Engineer: This site on the bacterial ribosomal protein bL9 mixes an exposed strand edge, oily side chains and many acidic groups. A binder has to cover the oily surface while giving the polar groups partners to replace water.

The target: MAKEVILLERVENLGIEGDVVRVADGYARNYLVPRGLAAPVTEGRRRQIENKRRERLRQMREELEAARELAEKIDGMDCTVLVKTGDQGQLFGSVNAQLIADKVREEKGIELDRKQIVLEDPIRELGVFDVAVDLHPEVQPKLKVWVVEE

The starting minibinder: SRESERERERENGRWRRYSPPEFVEKAVEHAAKLLEEVAEGKNPAEARRKIPAVAKQARRFMPELRREGRRERRRRREQ

Predicted structure:
């Protein structure tokens, strides 16, 4: 006889946490339940798991939407870094991710972590650069960084 | 070349440097935004420092822009 159980974690070929599945009664009683992989479906437990799932999905959606809203502000934003050059025109120092993050915070009030600024090597030349900002795995706007001589 | 710059951009995927003609084009837009900030009273001291610096760099690239303009006019006449 088949029995409905709710999965408490991922079970290969059966489902993921929160799925309600029909399994053989012996499989549920002798394998899934004793190992903590599933529990009998009760209305309270089903409701509790469903509420946790909805909350997690809402949080993920809110994070993605917040990243997209922030990306609209950042995409194409100008970040101007005034640098000094030596007597031969060489830059003293370089423009790194931390300096860019500091400029964006100071001038635009947007808090970015240096780890979010995708800059493999510090910028050592004058010009304007597109630099990606990792806000979310699906959201990566480009910041326009101006490196110009004061 | 443009093709080499596009390939470098794709290979890095995350950042690229604008060419001198692109810099000049974007500098006009950037300076206009900075002038609006001055007119609105938003951080005018900082904008006053940035405008000359951006303009100075754009002037350094002007020979490149002039060559591009001559090539464009020549192409239009030939069409």
């Amino acid at each position: 006889m088949a029995k409905e159980v709710i999965l408490l974690e991922r079970v290969e070929n059966l489902g993921i946490e929160g799925d309600v599945v029909r399994v053989a009664d012996g499989y549920a009683r002798n394998y899934l339940v004793p190992r903590g992989l599933a529990a009998p479906v009760t209305e309270g437990r089903r409701r509790q798991i469903e509420n946790k799932r909805r909350e997690r999905l809402r949080q993920m959606r809110e994070e993605l939407e917040a990243a997209r809203e922030l990306a609209e502000k950042i995409d194409g934003m100008d970040c101007t870094v005034l640098v000094k050059t030596g007597d031969q025109g060489q830059l003293f120092g370089s423009v790194n991710a931390q300096l860019i993050a500091d400029k964006v915070r100071e001038e635009k009030g947007i808090e970015l972590d240096r780890k979010q600024i995708v800059l493999e090597d510090p910028i050592r030349e004058l010009g304007v650069f597109d630099v990606a900002v990792d806000l979310h795995p699906e959201v990566q706007p480009k910041l326009k960084v101006w490196v110009v001589e004061e | 070349s443009r093709e080499s710059e596009r390939e470098r951009e794709r290979e890095n995927g995350r950042w690229r440097r604008y060419s001198p003609p692109e810099f000049v084009e974007k500098a006009v837009e950037h300076a206009a935004k900075l002038l609006e900030e001055v007119a609105e009273g938003k951080n005018p001291a900082e904008a006053r420092r940035k405008i000359p610096a951006v303009a100075k760099q754009a002037r350094r690239f002007m020979p490149e822009l002039r060559r591009e303009g001559r090539r464009e006019r020549r192409r239009r006449r030939e069409q």

How does it sit?

Analyst: A short binder strand pairs with the target's strand edge, and two helices lie across the neighbouring surface. Every structure and outcome here is computed, and none is measured. Each mutant is built on the running best and replaces it only by coming out ahead.

Engineer: What about lysine in place of Arg14, with serine in place of Ala27?

Analyst: That comes out far behind in the prediction, with no reliable binding geometry. Loop residue Arg14 rests on target Val118 and makes a backbone hydrogen bond with target Ala132. Ala27, in the first helix, touches target Trp146, where a hydroxyl may fit poorly. Either substitution could be responsible.

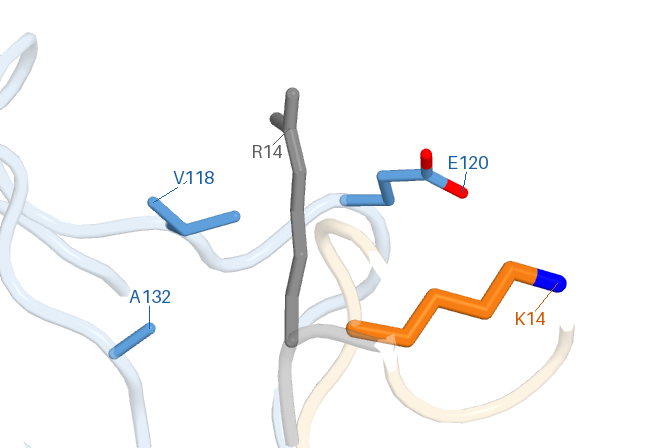
Lysine in place of Arg14 near target Val118, Glu120 and Ala132, with the old side chain gray, the new one orange and target residues blue. Here and below, any dashes link polar atoms that lie close in one sampled model; the description keeps to bonds found in a majority of the models.

Engineer: And isoleucine in place of Arg17, with proline in place of Lys33?

Analyst: The predicted effect is negative, and the placement becomes uncertain. Arg17, on the strand, forms a salt bridge with target Glu125 and a hydrogen bond to the target's Leu126 backbone. Lys33 pairs with target Asp78. Both charges go, and proline may also distort the first helix.

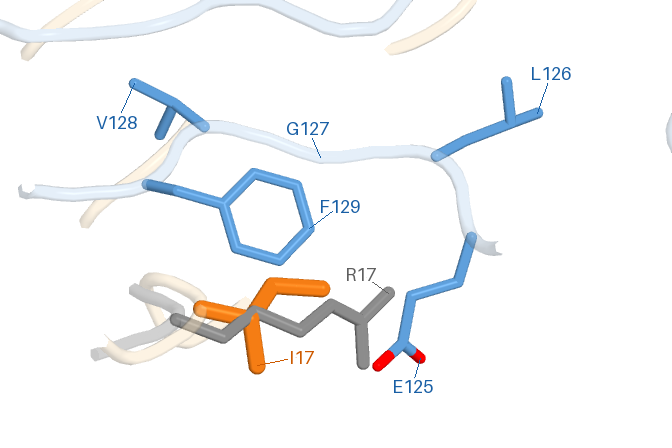
Isoleucine in place of Arg17, beside target Glu125, Leu126 and Phe129.

Engineer: Phenylalanine in place of Tyr18, and lysine in place of Arg49?

Analyst: The prediction is about level, so the running best stays. Just past the strand, phenylalanine keeps the backbone bond to target Val128 and the packing on target Val128, Phe129 and Asp130. It loses the hydrogen bond to Asp130 and contact with target Lys144. In the second helix, lysine leans on target Leu82 as arginine does. The tyrosine hydroxyl seems dispensable here.

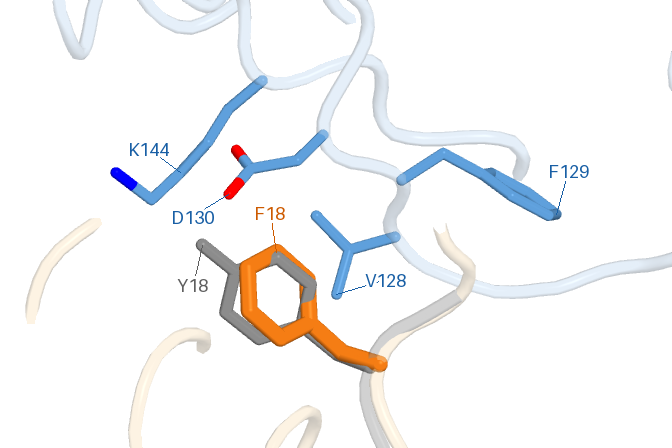
Phenylalanine in place of Tyr18, with target Val128, Phe129, Asp130 and Lys144.

Engineer: Serine in place of Phe23, plus tryptophan in place of Val54?

Analyst: This is predicted to destabilize the complex severely, leaving no trustworthy arrangement. From the first helix, Phe23 covers target Gly127, Val128, Trp146 and Val148, an oily patch that serine is too small and polar to fill. Val54 meets the same tryptophan from the second helix, where a bulky ring may crowd it.

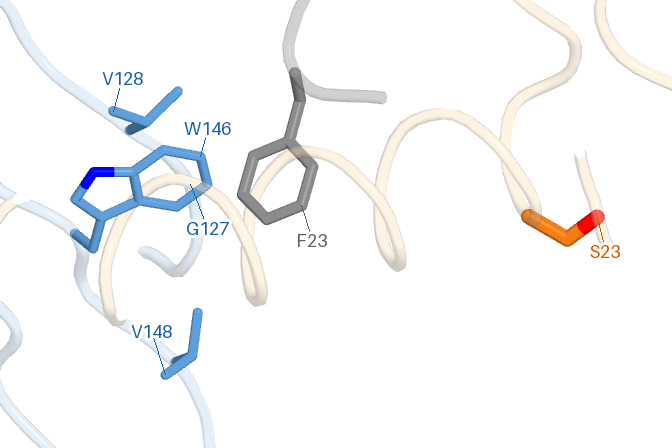
Serine in place of Phe23, laid onto the earlier design's pose, with target Gly127, Val128, Trp146 and Val148.

Engineer: What of phenylalanine in place of Ala27 and glutamine in place of Arg49?

Analyst: The mutant underperforms in silico and has no dependable pose. Alanine's methyl already reaches target Trp146, so a ring may not fit. Glutamine also shortens and neutralizes the side chain lying on target Leu82.

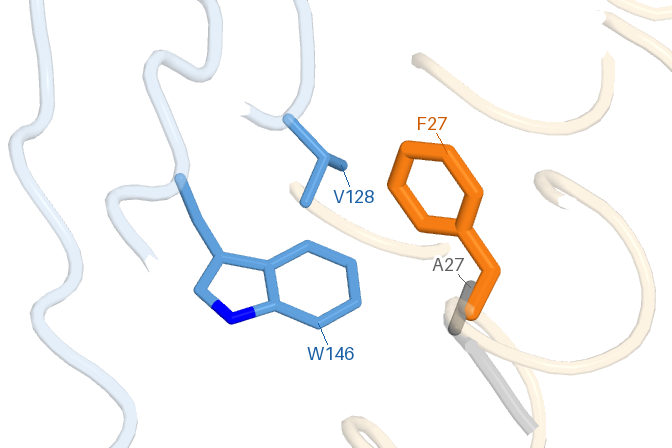
Phenylalanine in place of Ala27, near target Val128 and Trp146.

Engineer: Methionine in place of Asn12, with leucine in place of Phe23?

Analyst: It falls far behind in the prediction, its position unresolved. Loop residue Asn12 only grazes target Glu120, so suspicion falls on Phe23. Leucine is hydrophobic, but may lack the broad, flat face needed around target Trp146. Neither substitution is tested alone, though.

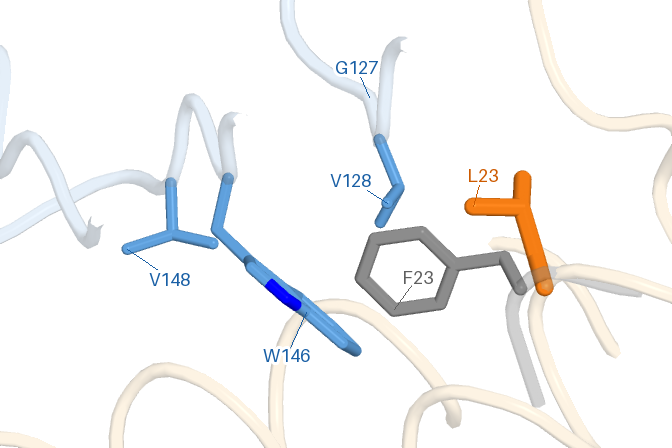
Leucine in place of Phe23, facing target Gly127, Val128, Trp146 and Val148.

Engineer: Phenylalanine in place of Trp15, and threonine in place of Arg17?

Analyst: The pair is predicted to destabilize the complex, and no clear pose emerges. Trp15 lies on target Phe129 and Val131, and a smaller ring would cover less. Threonine suits strands, but cannot replace arginine's salt bridge to target Glu125.

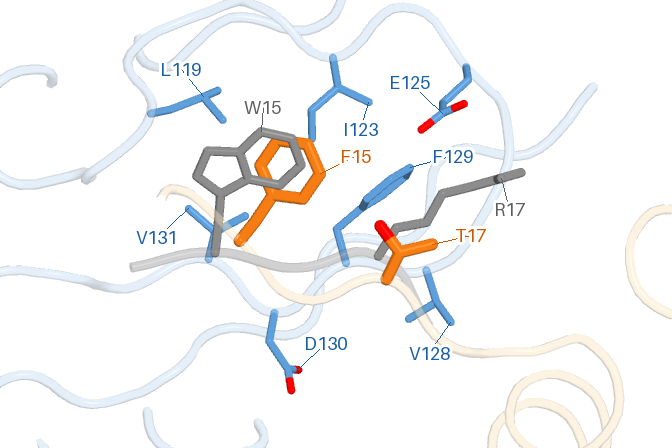
Phenylalanine in place of Trp15 and threonine in place of Arg17, near target Glu125, Phe129 and Val131.

Engineer: Histidine in place of Arg16, with proline in place of Tyr18?

Analyst: Here the predicted effect is negative, with the docking in doubt. These residues make backbone hydrogen bonds to target Asp130 and Val128, respectively. Histidine could keep such a bond, but proline lacks an amide hydrogen and removes the aromatic ring, making it the likelier cause.

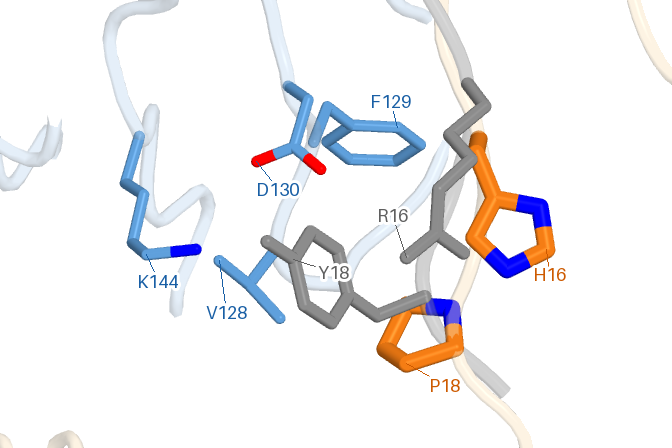
Proline in place of Tyr18 and histidine in place of Arg16, along target Val128, Phe129 and Asp130.

Engineer: Methionine in place of Glu46, and arginine in place of Lys50?

Analyst: That underperforms in silico, without a settled pose. Both sit in the second helix. Glu46 lies near target Glu107, so removing its charge might be expected to help. Lys50 pairs with that glutamate and rests on target Thr80, where arginine's wider tip may fit badly.

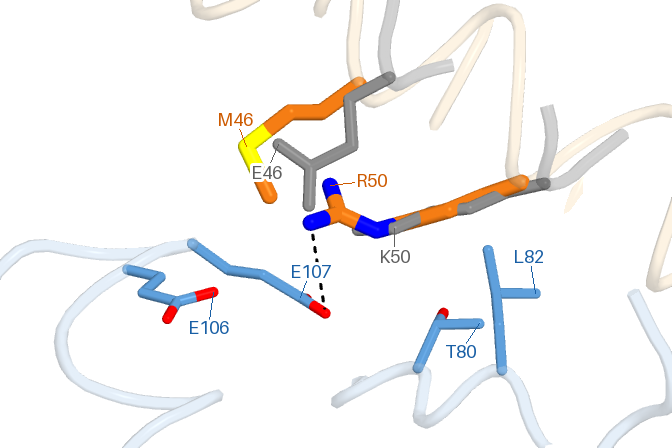
Arginine in place of Lys50 and methionine in place of Glu46, near target Thr80, Leu82 and Glu107.

Engineer: Suppose arginine in place of Lys50 comes with glutamine in place of Glu37?

Analyst: It comes out behind in the prediction, again with uncertain placement. Glu37, in the first helix, only brushes target Lys108. The shared arginine becomes more suspect, although losing a weak charge attraction could contribute.

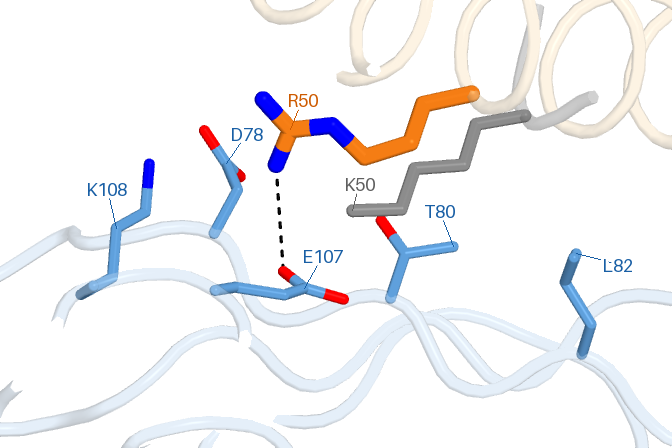
Arginine in place of Lys50, with target Thr80, Glu107 and Lys108.

Engineer: Phenylalanine in place of Arg17, and valine in place of Glu37?

Analyst: The predicted effect is negative, and the geometry is unreliable. A ring might preserve arginine's packing on target Phe129, but offers nothing to target Glu125. Like isoleucine and threonine, it suggests that this position needs arginine's charge and reach. Valine's poor fit to helices may also matter.

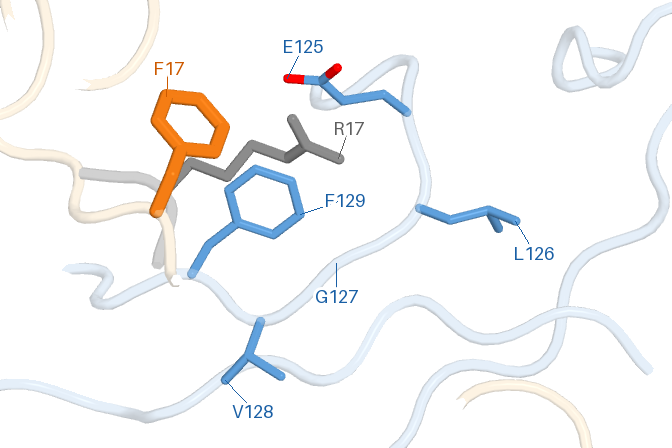
Phenylalanine in place of Arg17, beside target Glu125, Leu126 and Phe129.

Engineer: Valine in place of Glu37, with isoleucine in place of Lys56?

Analyst: This underperforms badly in silico, yielding no convincing pose. Lys56, in the second helix, forms a salt bridge with target Glu149, which isoleucine cannot. Both new side chains also branch close to the backbone, which may unsettle their helices.

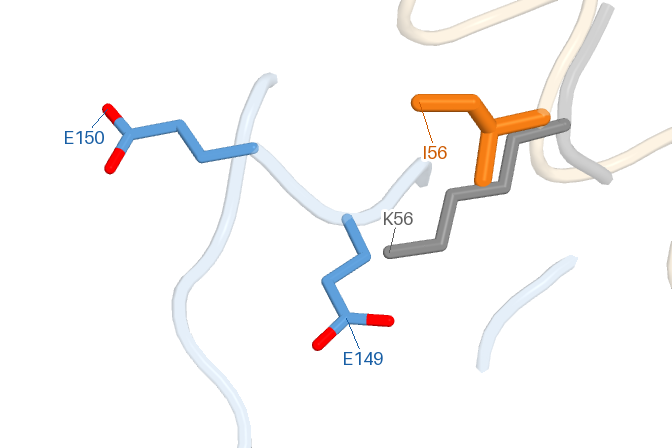
Isoleucine in place of Lys56, near target Glu149 and Glu150.

Engineer: Lysine in place of Tyr18, and asparagine in place of Glu46?

Analyst: The predicted effect is strongly negative, and the binder's position is unclear. Lysine could pair with target Asp130, but gives up the ring against target Val128 and brings positive charge near target Lys144. Asparagine removes the like charge near target Glu107, yet is a poor helix former.

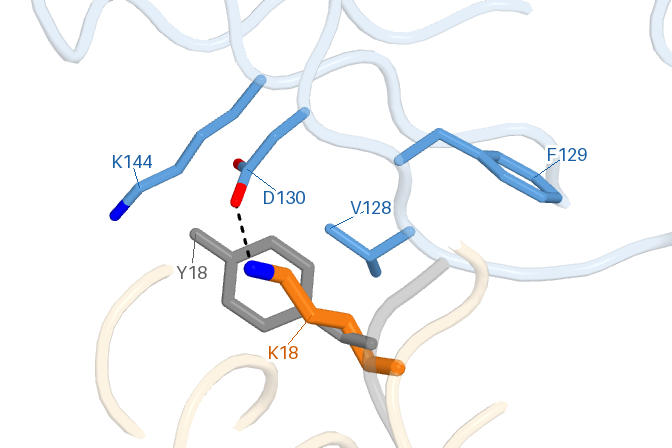
Lysine in place of Tyr18, with target Val128, Asp130 and Lys144.

Engineer: Phenylalanine in place of Tyr18, with lysine in place of Gln57?

Analyst: The mutant lands far behind in the prediction, with no firm pose. This phenylalanine is tolerated in the earlier pairing, which points to the lysine. Gln57, in the second helix, rests against target Leu126, and a long, charged side chain may suit that oily neighbour poorly.

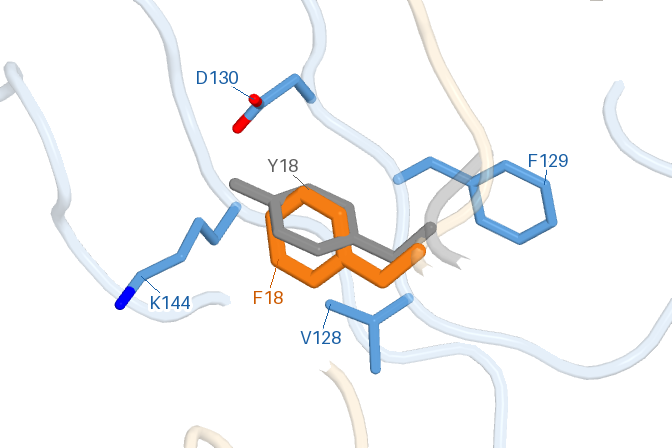
Phenylalanine in place of Tyr18, beside target Val128, Phe129 and Asp130.

Engineer: Arginine in place of Lys50, and proline in place of Gln57?

Analyst: Together they are predicted to destabilize the complex greatly, leaving its arrangement undefined. The arginine is already suspect, and proline probably kinks the second helix where it meets target Leu126.

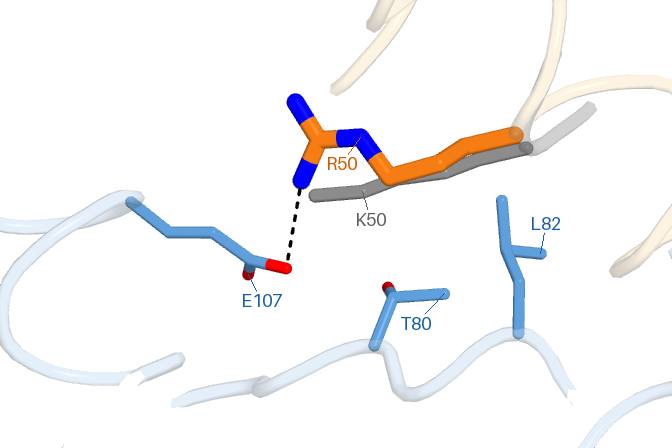
Arginine in place of Lys50, near target Thr80, Leu82 and Glu107.

Engineer: Serine in place of Asn12, and threonine in place of Gln57?

Analyst: This comes out far ahead in the prediction and becomes the running best. Ser12 has no persistent target contact. Thr57 keeps the packing on target Leu126, adds target Val148 and hydrogen-bonds to the target's Glu149 backbone. A compact side chain with both a methyl and a hydroxyl seems to suit this spot, though serine may contribute.

The neighbours shift too. Binder Lys56 trades its salt bridge with target Glu149 for packing there and a bond to the target's Glu150 backbone. Binder Arg60 reaches target Gly89, while binder Val54 leaves target Trp146.

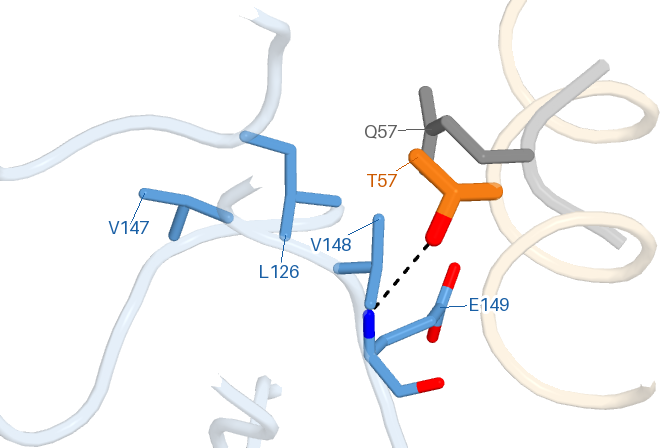
Threonine in place of Gln57, with target Leu126, Val148 and Glu149.

Engineer: Serine in place of Arg10, and glutamine in place of Lys50?

Analyst: The mutant outperforms the running best in silico, and both substitutions are kept. Gln50 gives up the salt bridge but hydrogen-bonds to target Thr80 and Glu107, still resting against the threonine. In the loop, Arg10 has no lasting contact and serine just skims target Glu120, while binder Arg8 gains a salt bridge with target Glu125. The gain could come from either region.

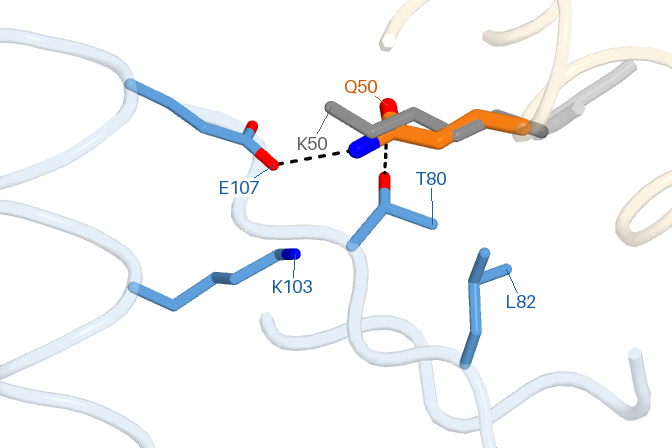
Glutamine in place of Lys50, with target Thr80, Lys103 and Glu107.

Engineer: Which design is best overall?

Analyst: That one, with Ser10, Ser12, Gln50 and Thr57. It comes out far ahead of the start in the prediction, and its interface is modelled with confidence.

Its sequence: SRESERERESESGRWRRYSPPEFVEKAVEHAAKLLEEVAEGKNPAEARRQIPAVAKTARRFMPELRREGRRERRRRREQ

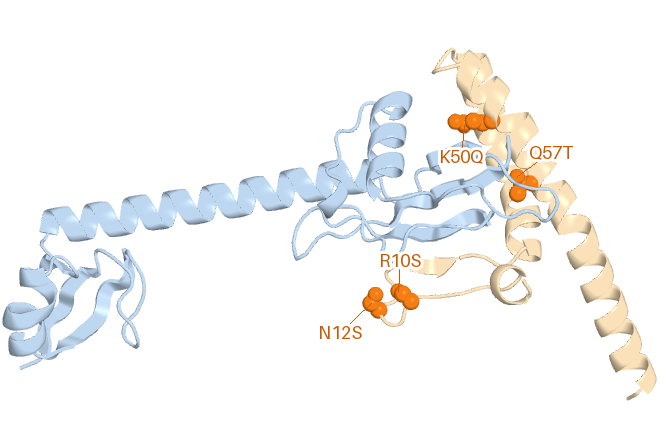
The whole final complex, with the target pale blue, the binder pale orange and side chains that differ from the start as orange spheres.

Engineer: So what does this target want?

Analyst: The predictions favor backbone pairing from binder positions 14, 16 and 18 to target Ala132, Asp130 and Val128. Alongside it, they favor binder Trp15 on target Phe129, Arg17 reaching target Glu125, and an aromatic ring at 18. The patch around target Trp146 appears to want binder Phe23 and a small Ala27.

Toward the edges, they favor positive side chains at binder 33, 56 and 60, facing target Asp78 and Glu149. At 50 and 57 they favor neutral hydrogen bonders, glutamine and threonine. Because the substitutions come in pairs, each preference is an inference. The predictions argue against prolines in the contacting segments, shrinking Phe23, added bulk beside target Trp146, arginine at binder 50 and lysine at binder 18 or 57.